Side-chain replacements in an antibody designed against Rof

The starting design was an antibody Fv, with chains VH and VL, modelled against the Escherichia coli protein Rof.

Rof: MNDTYQPINCDDYDNLELACQHHLMLTLELKDGEKLQAKASDLVSRKNVEYLVVEAAGETRELRLDKITSFSHPEIGTVVVSES

Starting Fv: VH: EVQLVESGAEVKKPGSSVKVSCKASGYTFSKYYHHWVRQAPGQGLEWMGGIRALYGATYYAQKFQGRVTITADESTSTAYMELSSLRSEDTAVYYCARDGRGPHHYLDVWGQGTTVTVSS VL: QSALTQPASVSGSLGQSVTISCTGTSSDVGGLDYLSWYQQHPGKAPNLMIYETNRLSGVSNRFSGSKSGNTASLTISGLQAEDEADYYCSSFDNYRVFVFGGGTKLTVL

Structure prediction before any mutation:
């Protein structure tokens, strides 16, 4: 199985960072088809794999950045995540 | 040309403060983190803190918390570092450096360094 | 806070190869995230050489970086006199903190 992390585009990363700084409630679509609304809380790295930390319904999840298809919020618009 | 230019050398007395400037050119200043790294004579590199002007986030090394203030002015593309309550051990060269944009976290552009000498 | 350990000094003869190690903590957060290498000649600012395992544009292919487990290595082949300098590794951790190793003085014999 080749699930090698692919860094995302810098501008897309910047929008996620903004979302975390402003604690935005994002509408997210993941590459597996899952859709969710979650508050962006942090960006973290584990062994060179980057994750968006989100909070939804009192639970914390870590979403690999390269597994996010898109995210949106009125302040940001809709961002379709691309590779760097 | 991408560059960082720091203010000139300073000689300070113990107990005073110093404010070093770092002017950026050749890129969009607000899109990058800017960091301060110091180096005492004969010693290694020591990270002090950083700032991202776009949304004003600041981060400080625990050692300097309460003594260092890092600010930025987007209109002049300039970062500032102010160190208060100076002691002789604060004698060092103070570098500013640009952090790469996310997902990059390395210091790719450095200022020339500002020598701060603290003596009585 | 993470720590990065480097040997205080290494030496090598002209034309040979030398490897400088940088060892981080063994935590899940790792001391090697966004690991980079800087070269500093006396009286000069540090220069970024390697980020992760990539050379910065303009850096000689004699310089290479690698990581294995909790140790990163900078290898300099074909040693030249101008390679004599101090070398620092650094990392960026999840607390948004840059950490530098203690530095390694390379002496070219």
């Amino acid at each position: 199985m080749n699930d090698t992390y692919q860094p995302i585009n810098c501008d897309d990363y910047d929008n996620l960072e903004l979302a975390c700084q402003h604690h935005l409630m994002l509408t997210l679509e993941l590459k597996d088809g899952e859709k969710l609304q979650a508050k962006a809380s942090d960006l973290v790295s584990r062994k060179n794999v980057e994750y968006l930390v989100v909070e939804a319904a009192g639970e914390t999840r870590e979403l690999r950045l390269d597994k996010i298809t898109s995210f949106s919020h009125p302040e940001i618009g809709t961002v379709v995540v691309s590779e760097s | 040309e991408v560059q960082l230019v720091e203010s000139g050398a300073e000689v300070k007395k113990p107990g005073s403060s110093v404010k070093v400037s770092c002017k950026a050119s050749g890129y969009t200043f607000s899109k990058y983190y800017h960091h301060w790294v110091r180096q005492a004579p004969g010693q290694g590199l020591e990270w002090m803190g950083g700032i991202r002007a776009l949304y004003g986030a600041t981060y400080y090394a625990q050692k300097f918390q309460g003594r260092v203030t890092i600010t930025a002015d987007e209109s002049t593309s300039t970062a500032y570092m102010e160190l208060s309550s100076l002691r002789s051990e604060d004698t060092a060269v103070y570098y500013c450096a640009r952090d790469g944009r996310g997902p990059h976290h390395y210091l790719d552009v450095w200022g020339q360094g500002t020598t701060v000498t603290v003596s009585s | 806070q993470s720590a990065l350990t480097q040997p205080a000094s290494v030496s090598g003869s002209l034309g040979q190869s030398v490897t400088i190690s940088c060892t981080g903590t063994s935590s899940d957060v790792g001391g090697l995230d966004y690991l980079s290498w800087y070269q500093q000649h006396p009286g000069k600012a540090p220069n970024l050489m390697i980020y992760e395992t990539n050379r910065l544009s303009g850096v000689s292919n004699r310089f290479s970086g690698s990581k294995s487990g909790n140790t990163a290595s900078l290898t300099i082949s074909g040693l030249q006199a101008e390679d004599e300098a101090d070398y620092y590794c650094s990392s960026f951790d999840n607390y948004r903190v840059f950490v530098f190793g203690g530095g390694t003085k390379l002496t070219v014999l």

Numbering runs sequentially along each chain. Every structure here was computed, and every verdict on binding came from a predicted score for the interface rather than a measurement.

VH sat against an acidic, helical face of Rof. In CDR-H3, R101 formed salt bridges with Rof D11 and D14, while P103 lay against Rof C10 and Y13. VH R52 paired with Rof D14 and E17, and VH Y33, Y55 and Y59 gathered around Rof E17 and Q21. VL covered strands and a loop of Rof, with Y34 meeting Rof S45 and E50, N94 beside Rof V44, and R96 paired with Rof D42. Each mutant was compared with the parent, the best design up to that point.

1. VH Y55H and Y59Q, both in CDR-H2, left predicted affinity about the same. The smaller histidine kept Rof Q21 but lost E17, and glutamine did not reproduce the hydrogen bond to Q21. New contacts, including a salt bridge from VH K31 to Rof D11, may have compensated.

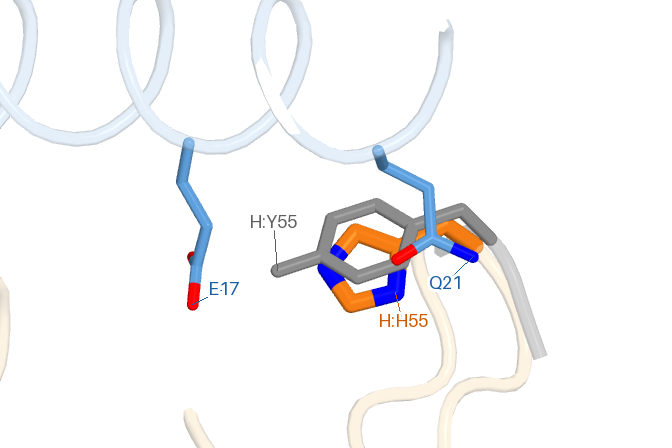
VH Y55H near Rof E17 and Q21, with the old side chain gray, the new one orange and target residues blue. The close-ups each come from a single predicted structure, whose polar contacts are dashed; the text goes by what most predictions agree on, which may be fewer bonds.

2. A mutant combining VH H104Y with VL Y34V and N94Q ranked worse. In the parent, VL Y34 hydrogen-bonded to Rof E50 and VL N94 to the Rof S45 backbone, while VH H104 only grazed Rof C10. Valine cannot supply tyrosine's hydrogen bond, but the mutant's pose was too uncertain to assign blame.

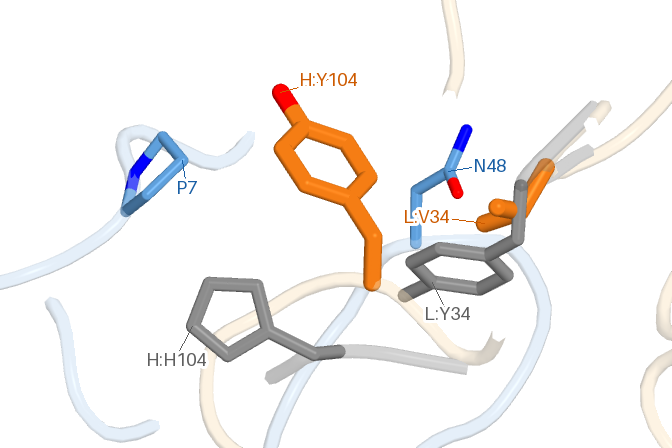
VL Y34V and VH H104Y with Rof P7 and N48, the parent overlaid on the new pose.

3. VL N94Y, in CDR-L3, scored about level with the parent. Tyrosine kept Rof V44 and traded the S45 backbone bond for packing against R46 and a hydrogen bond to E62. VH P103 lost Rof C10 and Y13, and the gains and losses apparently balanced.

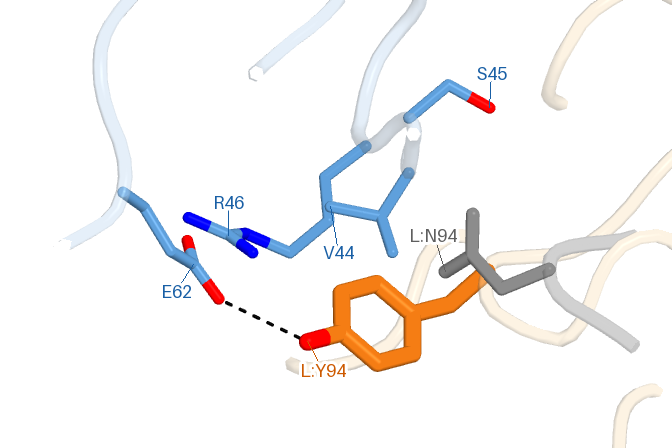
VL N94Y with Rof V44, S45, R46 and E62.

4. With VL Y34F, F92Y and N94Y together, the ranking hardly moved. Phenylalanine lacks the hydroxyl that VL Y34 offered Rof E50, and VL F92 had made no lasting contact. No reliable pose emerged to show whether anything made up for the missing hydroxyl.

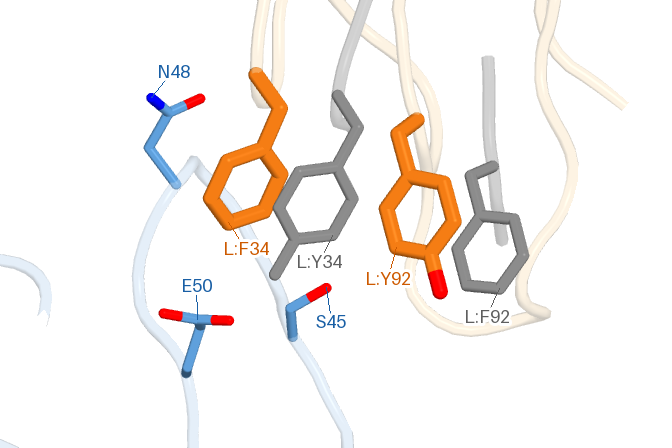
VL Y34F and F92Y with Rof S45, N48 and E50.

5. VH H104E plus VL N94Y and Y95R left the modelled interaction essentially unchanged. VL Y94 rested against Rof V44 and S45, VL R95 only brushed Rof D42, and VH E104 found no regular partner. VH K31 gained a salt bridge to Rof D11, while VH Y55 shifted from Rof E17 and Q21 to D14.

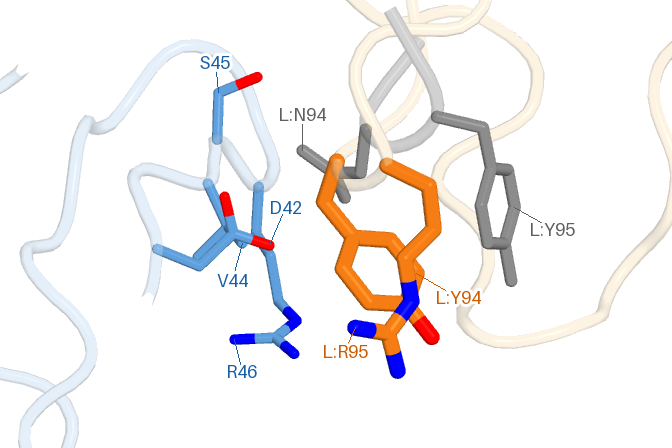
VL N94Y and Y95R with Rof D42, V44, S45 and R46.

6. VH Y33R, in CDR-H1, gave higher predicted affinity, and this mutant became the parent. Tyrosine had leaned on Rof E17 and hydrogen-bonded to it, yet arginine made no persistent contact. Extra positive charge near an acidic surface may have helped, though the contacts alone did not explain the gain.

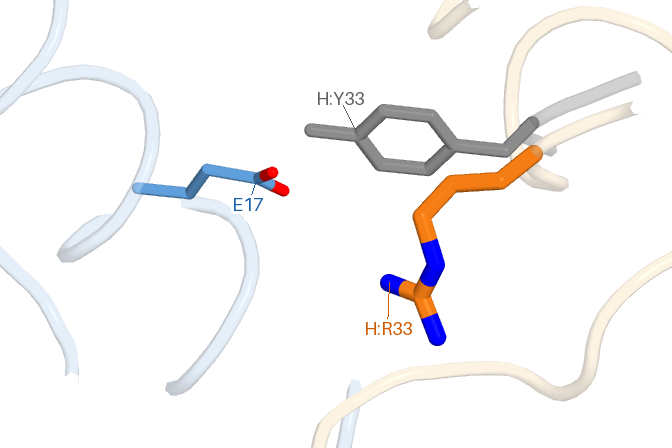
VH Y33R with Rof E17.

7. The VH Y55R mutant was expected to be a far weaker binder. The parent's tyrosine lay against Rof L18 and Q21, and the mutant could not be placed reliably. This partly nonpolar patch probably suited a ring better than a flexible, charged side chain.

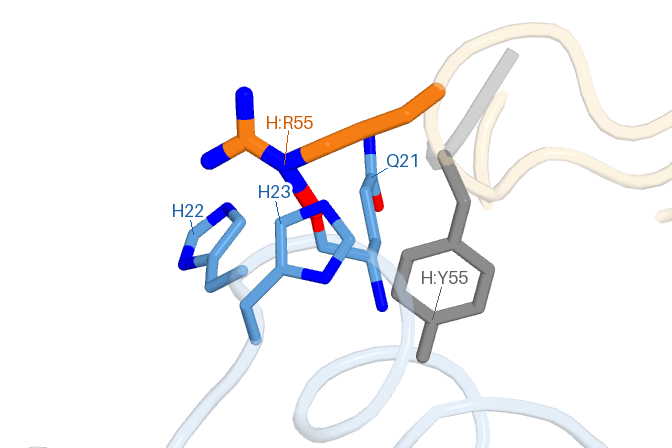
VH Y55R with Rof Q21, H22 and H23, the parent overlaid on the new pose.

8. VH Y55N scored below the parent. The short, polar asparagine scarcely reached Rof L18 and Q21. VH R33 gained a salt bridge to Rof E17, but that was apparently too little to repay the loss of the ring's packing.

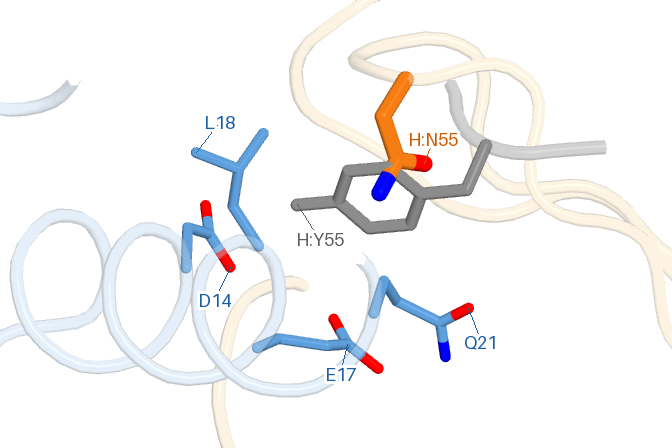
VH Y55N with Rof D14, E17, L18 and Q21.

9. VL Y34F, L56Q and N94E lowered predicted affinity. They altered the side chains that had hydrogen-bonded to Rof E50 and the S45 backbone, along with a CDR-L2 leucine that made no regular contact. Added negative charge may have suited this acidic target poorly, but the pose was unreliable and the effects could not be separated.

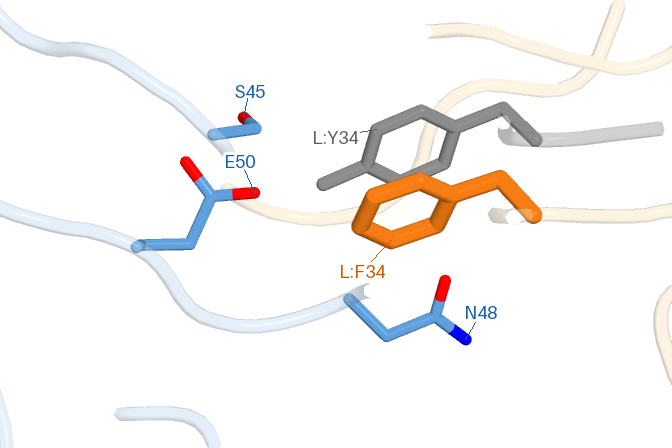
VL Y34F with Rof S45, N48 and E50.

10. VH D108S with VL N94G ranked about the same as the parent. VH position 108 had no consistent partner before or after, and glycine left only fleeting contact with Rof L43, V44 and S45. New bonds from VH R33 and Y55 to Rof E17 may have offset that loss.

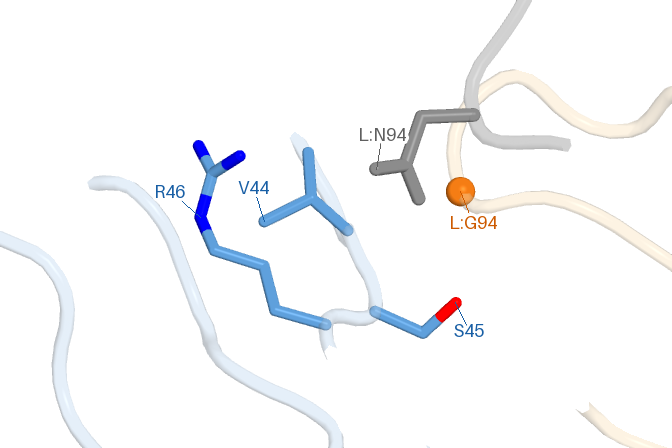
VL N94G with Rof V44, S45 and R46.

11. With VH K31H and R101Y plus VL N94Y, the modelled interaction got much weaker. The VH replacements removed the lysine paired with Rof D11 and the arginine paired with D11 and D14. Since VL N94Y alone had been neutral in the starting design, the lost charges were the likelier cause, though no dependable pose confirmed it.

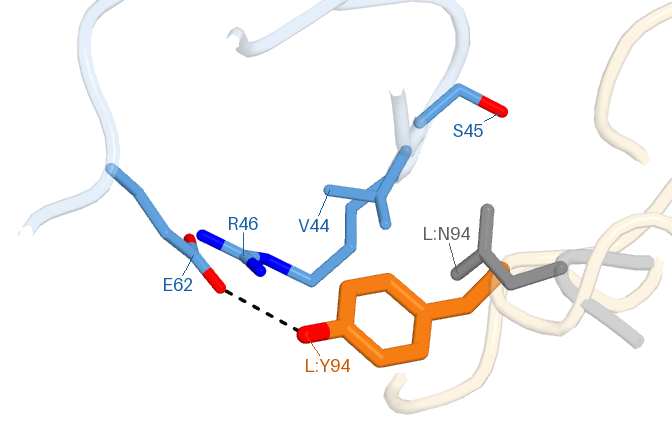
VL N94Y with Rof V44, S45, R46 and E62.

12. VH H104E and VL Y95R scored above the parent, and both were carried forward. Neither CDR3 position held a lasting contact with Rof before or after. VL R96 gained a hydrogen bond to the Rof L43 backbone, suggesting an indirect effect. The same pair had brought no gain in mutant 5, which included VL N94Y and lacked VH Y33R.

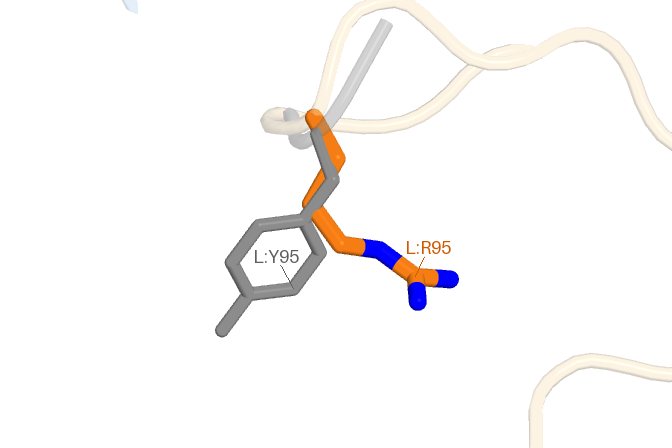
VL Y95R, with no Rof residue close enough to draw.

13. VH R52H with VL D33Y and R96K ranked slightly better and became the parent. VH H52 gave up the salt bridges to Rof D14 and E17, but VH R33 now paired with E17. VL Y33 lost the aspartate's hold on Rof K47, while VL K96 preserved the bonds to Rof D42 and the L43 backbone. These contacts did not clearly account for the small gain.

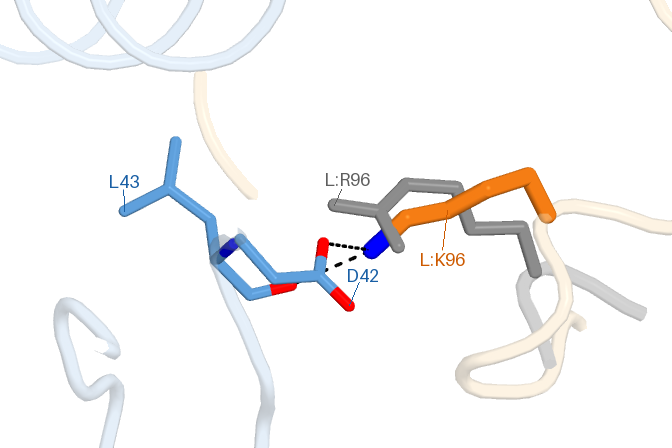
VL R96K with Rof D42 and L43.

14. For VH Y55N and P103I with the reversion VL R95Y, predicted affinity was far lower. In the parent, VH Y55 covered Rof E17, L18 and Q21 and bonded to the D14 backbone, while VH P103 rested against Rof Y13 and E50. VH Y55N had already hurt alone, and losing proline may have loosened CDR-H3, but the pose was too doubtful to tell.

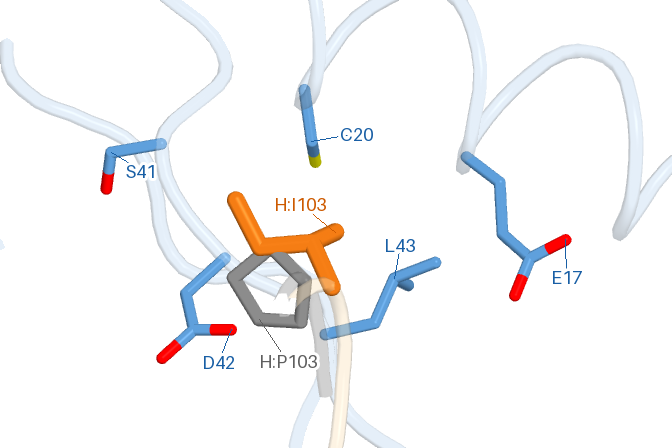
VH P103I with Rof E17, C20, S41, D42 and L43, the parent overlaid on the new pose.

15. VH K31Y and Y55V with VL N94K ranked far worse. This mutant removed the charge paired with Rof D11, the ring over Rof L18 and the amide bonded to the Rof S45 backbone. It had no trustworthy pose, and any of these losses could have contributed.

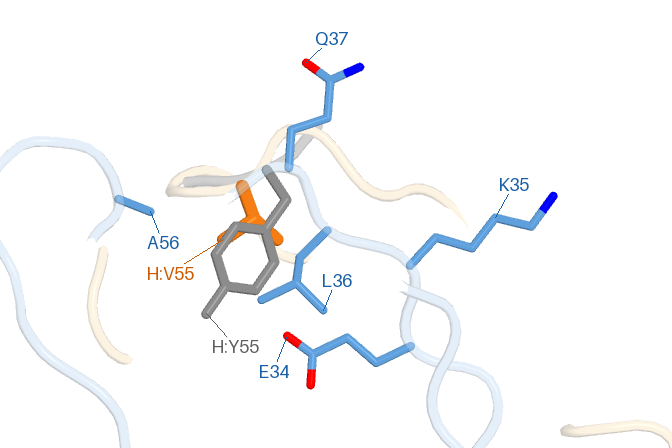
VH Y55V with Rof E34, K35, L36, Q37 and A56, the parent overlaid on the new pose.

The best design overall was mutant 13, carrying VH Y33R, R52H and H104E with VL D33Y, Y95R and R96K. It ranked far better than the start, and its interface was predicted with moderate confidence.

Final Fv: VH: EVQLVESGAEVKKPGSSVKVSCKASGYTFSKYRHHWVRQAPGQGLEWMGGIHALYGATYYAQKFQGRVTITADESTSTAYMELSSLRSEDTAVYYCARDGRGPEHYLDVWGQGTTVTVSS VL: QSALTQPASVSGSLGQSVTISCTGTSSDVGGLYYLSWYQQHPGKAPNLMIYETNRLSGVSNRFSGSKSGNTASLTISGLQAEDEADYYCSSFDNRKVFVFGGGTKLTVL

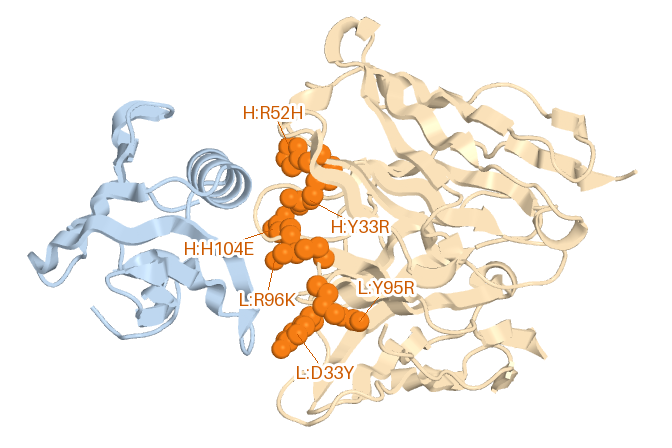
The final complex, with Rof pale blue, the Fv pale orange and side chains that differ from the start as orange spheres.

Against Rof, the predictions favored positive side chains facing the acidic helical surface: VH K31 at Rof D11, VH R101 at Rof D11 and D14, and VH R33 at Rof E17. They also favored a ring at VH 55 beside Rof L18 and Q21, where histidine was tolerated in one combination but arginine and asparagine each scored below tyrosine. VH Y59 added a hydrogen bond to Rof Q21, and VH P103 supplied packing against Rof Y13 and E50.

Along the strands, the favored design kept a positive charge at VL 96 for Rof D42 and hydrogen-bonding side chains at VL 34 and 94 for Rof S45 and E50, although VL 94 also accepted tyrosine. The predictions argued most clearly against giving up the VH 55 ring and, on the evidence of combined replacements only, against removing the positive charges facing Rof D11 and D14.